Side-chain edits to a minibinder against Flammeovirga phosphoglycerate mutase

A phenylalanine on a target helix, flanked by hydrophobic and positively charged side chains, marks the binding site on the 2,3-diphosphoglycerate-dependent phosphoglycerate mutase of Flammeovirga. All structures and effects on binding described here are computed, and none has been tested by experiment.

Target sequence: MSMTIYLVRHTTPDVDASKILYGQTDLDIVDSFQDELNAIKDKTNNTLFNTIYYSPLLRCEKLALSLTGDLKLPDPRLKEIFYGDWEMNQFSELRSNIKEWVKVFDHKPAPNGESLMDVQTRVRSFWQDRIEYKEGDQIAIVTHGVVMRIILSHFLEMPLKNIFRFQFDFGKVIKLTMTEEGLVKIHI

Starting minibinder, 66 residues: MSDFFNDNENPNFDDYMTYLTIKLQYEELKKSGDGDPEDLEEMEELVEEMQEYMDKIFKKLDEENQ

Backbone model:
């Protein structure tokens, strides 16, 4: 028997997400939330979670509070990467800066923001503190695109510079199973 | 390979980040590779993958402009 962990990316935020860098800006949900929630519940097999850990950003909080679970715990270590000075700017205006930044973004932060290693450090701290093997447990982690990429990169031993090899839509659910020895299987 | 997007083009962020990741893998292999057959095959695969993502980006841009 194993422990089950569902990684869940929040629903569509109230922003043109393809064109604006938003990170930790605390954007609200949109009218499609209920349809997206229903799809997420289907992807998680209508599980009653033992624990739901969630990013305290509004788009994750509203999703987590709408899922069914015995214990719901916010954890700020699950927040998205902070883009600092780039937050809420048009991506087209930042494209030159981002092109140079991706060469070093594993260890150098966005201006007044975070690097991928900064996010990795806080996510590892979260995992070490909160995720303990308990046979048969059903856990949800409601979080963001970069955080999910970093969690997957850890178990695949993938360099942080390659994390955008993963593509996720809003409401993406990724199932992990973990053994008592800590062996993780990713179900795609 | 140069960035072929015009200054006015605004590609989908996630697709562009994936494209940049692949481009940087290609550039790293080009710098560090010895030109053996395995390196050349990997470089060809990365070029094909970059082209796939460029086509995906431009398809989305065309749809957005319709």

That phenylalanine, Phe91, meets binder Pro11, Phe13 and Tyr16. The binder's first helix continues across target Ile98, Val102, Phe105 and Phe164, while its second helix forms salt bridges with target Lys19 and Arg165. Each candidate is made by editing the best design so far, initially this binder, and is compared with it.

The first candidate changes glutamate 64 to tryptophan, replacing the second helix's salt bridge to target Lys19. It scores about level with the start and is not kept. Trp64 rests against Lys19 in a shifted pose, where binder Phe13 gains target Tyr83 and Ile98 but backbone hydrogen bonds to target Arg95 disappear. These changes may cancel.

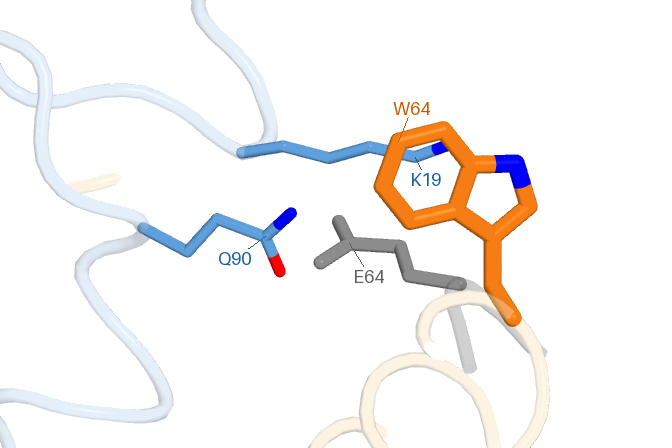
Glutamate 64 to tryptophan near target Lys19 and Gln90, with the old side chain gray, the new one orange and target residues blue. Throughout, dashed lines are the polar contacts of just the one model drawn; the text goes by what most predictions agree on, which may be fewer bonds.

Methionine 17 to arginine alters a first-helix residue nestled among target Ile98, Val102, Phe105 and Phe164. This candidate scores far below the start. No reliable pose emerges, but burying a charge among these hydrophobic side chains is probably costly.

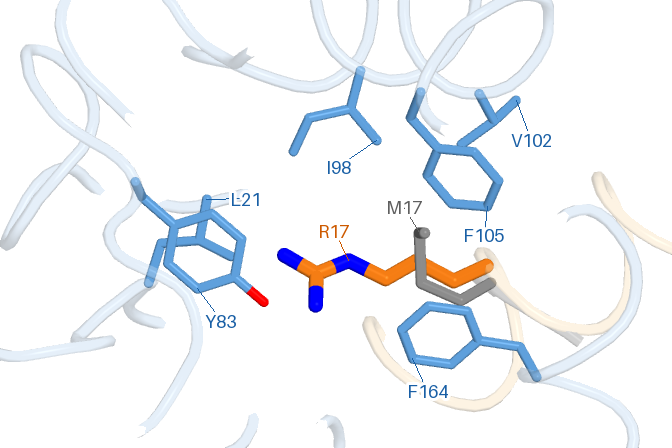
Methionine 17 to arginine, overlaid on the earlier pose among target Ile98, Val102, Phe105 and Phe164.

The next candidate combines proline 11 to methionine, leucine 20 to tyrosine and lysine 56 to asparagine. The loop proline contacts target Phe91 and Arg95, the first-helix leucine meets target Lys99 and Val102, and the second-helix lysine grazes target Gln167. Together the edits score below the start. The pose shifts, Tyr20 adds target Ile98, and Met11 only brushes target Ser18. Lost proline packing may contribute, although no edit is isolated.

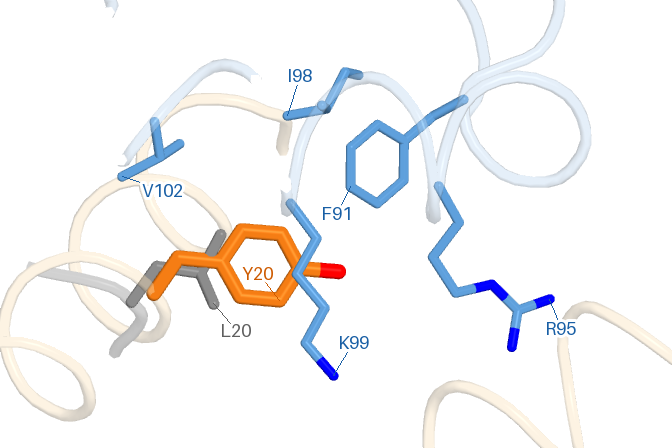
Leucine 20 to tyrosine beside target Ile98, Lys99 and Val102.

Methionine 17 to tryptophan returns to the patch formed by target Ile98, Val102, Phe105 and Phe164. The result scores below the start and has no dependable pose. Tryptophan is hydrophobic, so the likely difficulty is fitting a broad, rigid ring where a flexible chain sat.

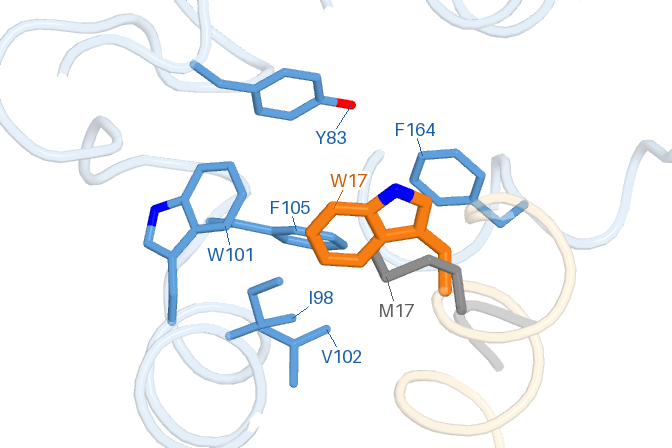
Methionine 17 to tryptophan among target Ile98, Trp101, Val102, Phe105 and Phe164.

Asparagine 6 to threonine changes a loop residue whose backbone hydrogen bonds to target Arg95. The score is essentially unchanged, and the edit is dropped. Thr6 makes the same bond, as might be expected of a contact through the backbone.

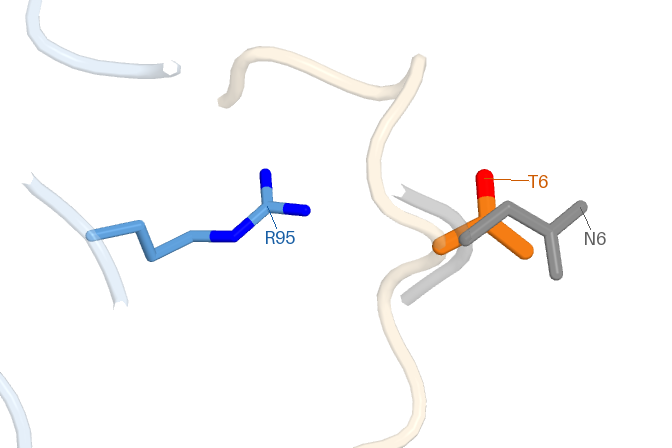
Asparagine 6 to threonine beside target Arg95.

Tyrosine 16 to valine, glutamine 25 to methionine and glutamate 49 to leucine come together. The tyrosine lies against target Phe91 and Arg95, the glutamine hydrogen bonds to target Asn162 and Arg165, and the glutamate pairs with that same Arg165. The candidate scores far below the start and cannot be placed with confidence. Removing aromatic packing along with the arginine's polar partners is a plausible cause, but the effects cannot be separated.

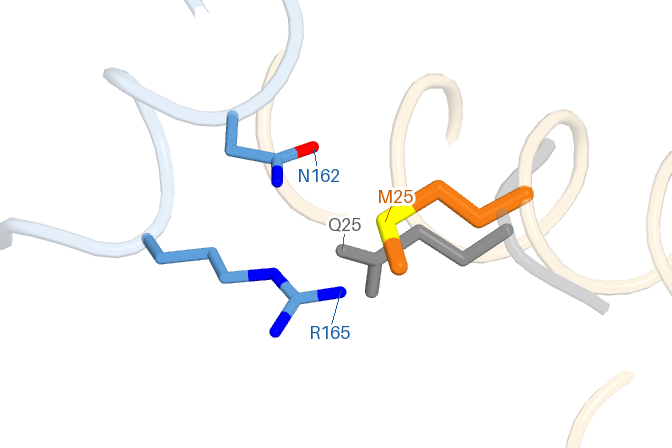
Glutamine 25 to methionine near target Asn162 and Arg165.

At the beginning of the first helix, asparagine 12 to proline replaces a residue that skims target Ser18 and Lys19. It scores on a par with the start, which stays in place. Pro12 still skims Ser18. Binder Asp14 gains a salt bridge to target Arg149, perhaps offsetting the contact that binder Pro11 loses with target Phe91.

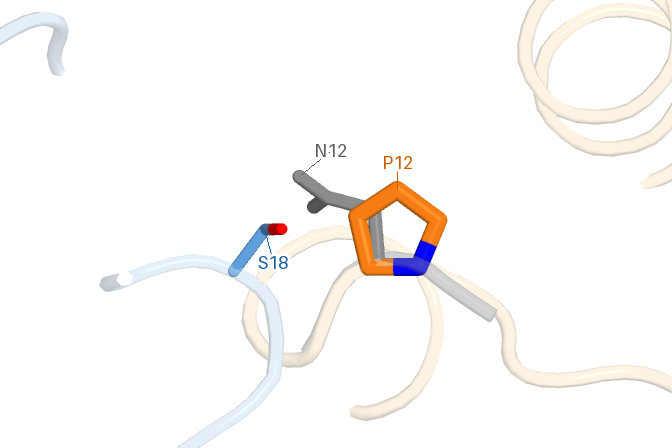
Asparagine 12 to proline beside target Ser18.

Glutamate 9 to glycine removes the side chain of a loop residue whose backbone bonds to target Arg95. This candidate scores above the start and becomes the best design so far. The pose shifts, leaving Gly9 in faint contact with target Arg9, Ala17, Phe168, Asp169 and Phe170. Binder Asn12 now bonds to the backbone of target Ser18 and meets target Phe91, while binder Phe13 reaches target Tyr83. Glycine's flexibility, or the removal of a charge that would approach Asp169, may permit this arrangement.

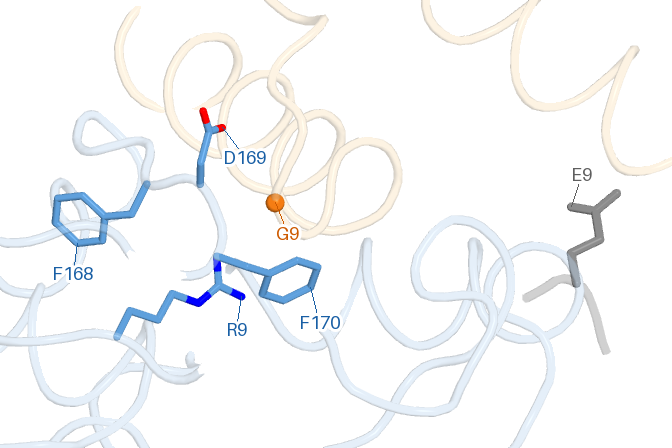
Glutamate 9 to glycine near target Arg9, Phe168, Asp169 and Phe170, with the old binder overlaid on the new pose.

Glutamine 25 to glutamate puts a charge on the first-helix residue that hydrogen bonds to target Arg165. The score holds about steady, so glutamine stays. A salt bridge to Arg165 forms, but binder Asn12 loses its new contacts and binder Phe13 leaves target Phe164, possibly cancelling any benefit.

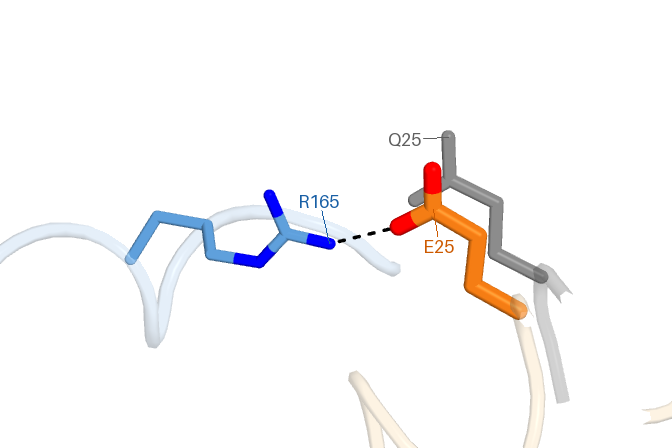
Glutamine 25 to glutamate beside target Arg165.

Another candidate joins asparagine 10 to aspartate, proline 11 to glutamine and glutamate 63 to alanine. The asparagine lightly touches target Ala17 and Tyr22, the proline now only grazes target Ser18, and the glutamate has no lasting target contact. The combination scores above the best design so far, and all three edits carry forward. Gln11 hydrogen bonds to target Gln167, Asp169 and the backbone of Phe168, while Asp10 and Ala63 make little or no contact. An amide that both donates and accepts hydrogen bonds plausibly suits this target loop, though its share of the gain is unknown.

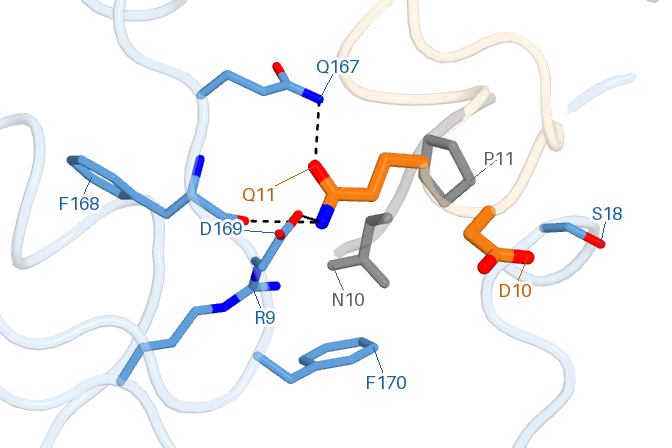
Asparagine 10 to aspartate and proline 11 to glutamine near target Ser18, Gln167, Phe168 and Asp169, with the old binder overlaid on the new pose.

Aspartate 15 to asparagine, isoleucine 22 to tyrosine and glycine 35 to alanine follow. On the first helix, the aspartate brushes target Gln167 and the isoleucine leans on target Arg165; the loop glycine has no stable target partner. Scoring above the best design so far, this candidate replaces it. Asn15 and Tyr22 touch the same partners only lightly, and binder Asp14 gains a hydrogen bond to Gln167. These modest changes do not clearly explain the gain.

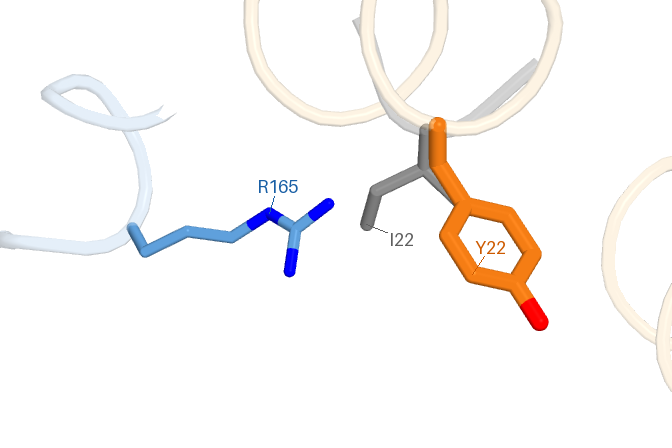
Isoleucine 22 to tyrosine beside target Arg165.

The next edits are glutamine 11 to glutamate, threonine 21 to serine and alanine 63 to glutamate. The glutamine bonds to the target loop from Gln167 to Asp169, the threonine grazes target Phe105 and Lys161, and the alanine has no steady partner. The set scores below the best design so far. Glu11 stays against Gln167 but loses the hydrogen bonds and brings a negative charge near Asp169. That may outweigh a new salt bridge from binder Glu28 to Lys161, although the other edits could contribute.

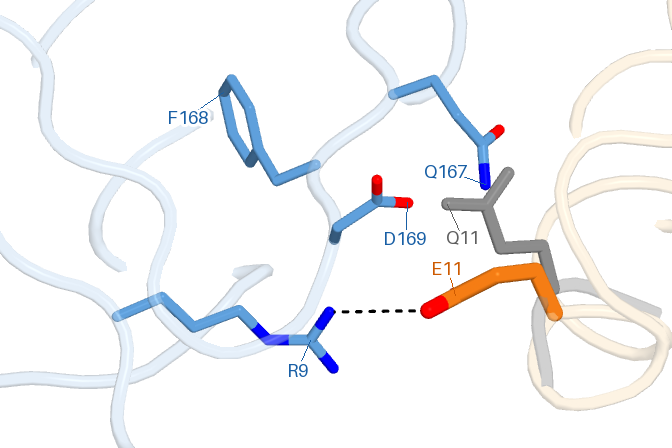
Glutamine 11 to glutamate near target Arg9, Gln167, Phe168 and Asp169.

Glutamine 11 to histidine changes only the residue bonded to target Gln167, Phe168 and Asp169. The two designs score about alike, and glutamine is retained. His11 lies against Gln167 and still bonds to Asp169, suggesting that another hydrogen bond donor can serve here.

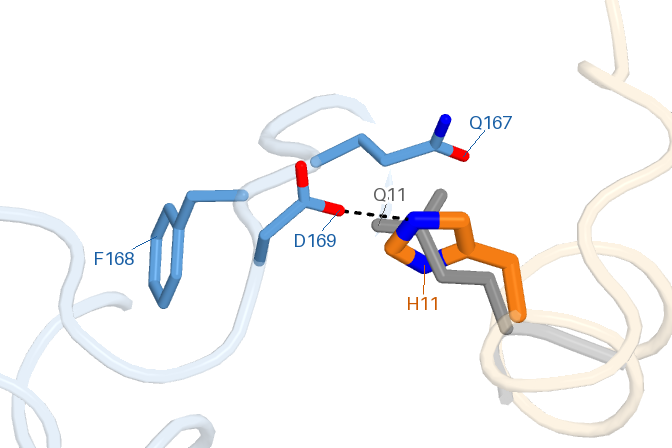
Glutamine 11 to histidine beside target Gln167, Phe168 and Asp169.

Glutamate 64 to glutamine neutralizes a residue that lies along target Lys19 and forms a salt bridge with it. With no clear change in score, the edit is set aside. Gln64 keeps the packing and hydrogen bonds to the lysine. As with tryptophan earlier, the charge appears dispensable.

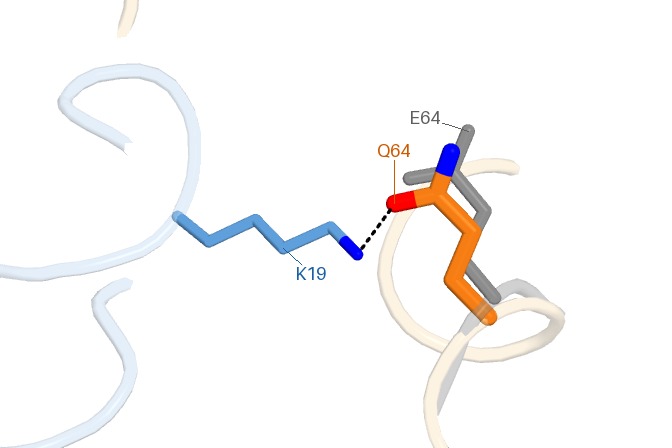
Glutamate 64 to glutamine beside target Lys19.

Leucine 61 to valine shortens a second-helix side chain that covers target Phe91 and Ser92. It scores below the best design so far. Val61 meets target Lys19 instead, while binder Tyr16 loses target Phe91 and binder Phe13 loses target Phe164. Leucine's reach probably helps seat both helices, and valine's weaker preference for helices may also matter.

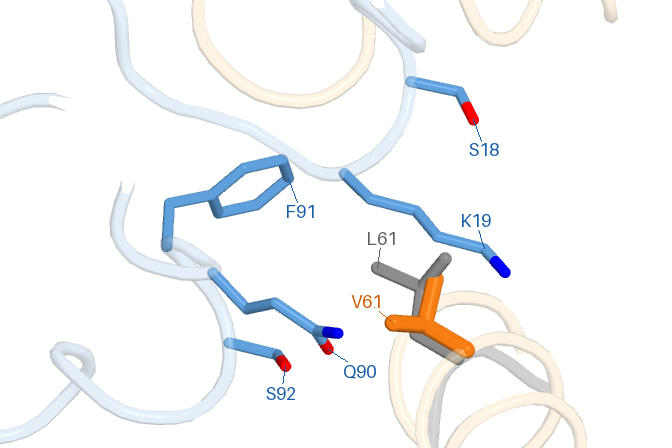
Leucine 61 to valine near target Lys19, Gln90, Phe91 and Ser92.

Aspartate 10 to asparagine reverts a loop residue that now rests on target Ala17 and Phe170, close to the like charge of target Asp16. The candidate scores roughly the same, leaving aspartate in place. Asn10 preserves the packing, so charge seems to matter little here. The bond from binder Asp14 to target Gln167 disappears at no evident cost.

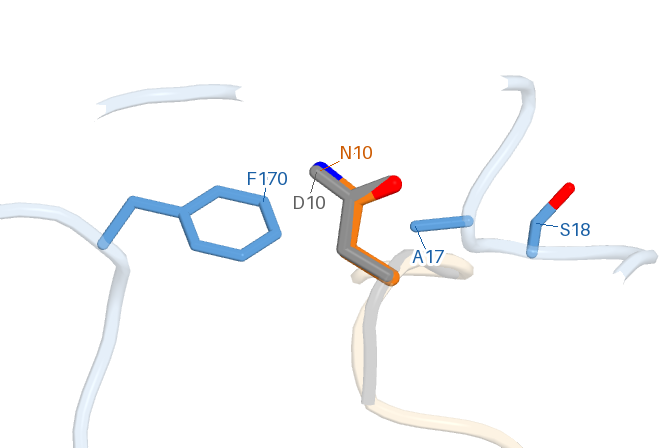
Aspartate 10 to asparagine near target Ala17, Ser18 and Phe170.

Asparagine 6 to proline is combined with glutamine 11 to leucine and asparagine 12 to serine. Binder Asn6 grazes target Asp169, binder Gln11 bonds to that same target loop, and binder Asn12 engages target Phe91 and the Ser18 backbone. This candidate scores below the best design so far. Pro6 and Leu11 settle against target Gln167, and Ser12 keeps Phe91, but the hydrogen bonds of positions 11 and 12 vanish. Their loss may outweigh new polar contacts from binder Gly9 and Asp10, though no single edit can be blamed.

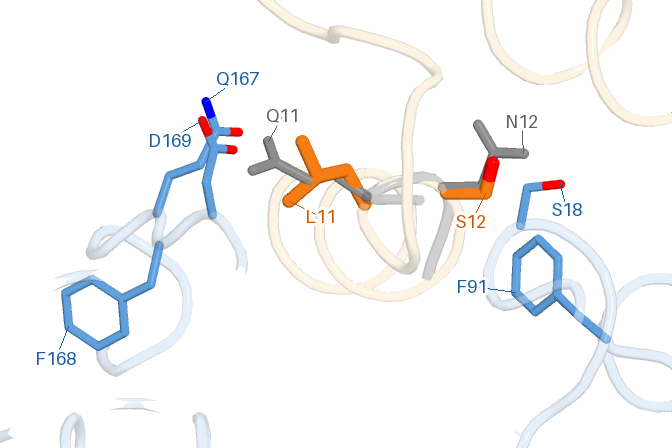
Glutamine 11 to leucine and asparagine 12 to serine near target Ser18, Phe91, Gln167 and Asp169.

The best design overall carries glutamate 9 to glycine, asparagine 10 to aspartate, proline 11 to glutamine, aspartate 15 to asparagine, isoleucine 22 to tyrosine, glycine 35 to alanine and glutamate 63 to alanine. It scores far above the start, and its interface is predicted with confidence.

Final sequence: MSDFFNDNGDQNFDNYMTYLTYKLQYEELKKSGDADPEDLEEMEELVEEMQEYMDKIFKKLDAENQ

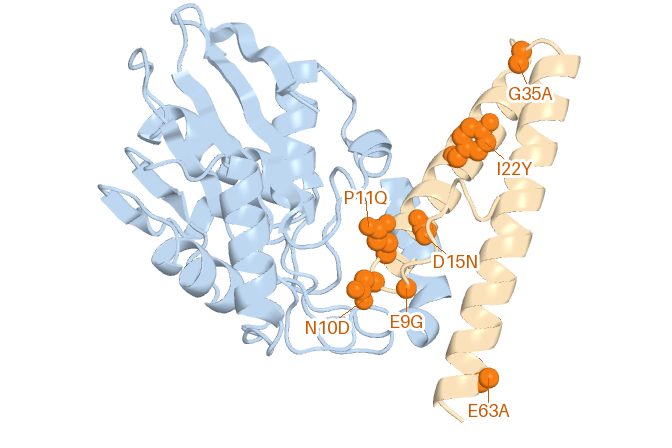
The final complex, with the target pale blue, the binder pale orange and side chains that differ from the start as orange spheres.

The predictions favor a hydrophobic first-helix face, with binder Phe13, Tyr16, Met17, Leu20 and Leu24 covering the surface around target Phe91, Ile98, Val102 and Phe164. Flexible methionine suits position 17, and leucine at position 61 reaches target Phe91 from the second helix. In the loop before the first helix, they favor glycine at position 9 and a hydrogen bond donor, glutamine or histidine, at position 11 facing target Asp169. Around this core, binder Asn12 bonds to target Ser18, and binder Asp14, Gln25 and Asp62 meet target Arg149, Arg165 and Arg95, respectively.

Choosing an acid or an amide at binder positions 10, 25 and 64 makes little predicted difference. The predictions disfavor arginine or tryptophan at position 17 and valine at position 61. Less certainly, because the edits come in groups, they also disfavor glutamate or leucine at position 11, and removing the ring of binder Tyr16 together with the polar partners of target Arg165.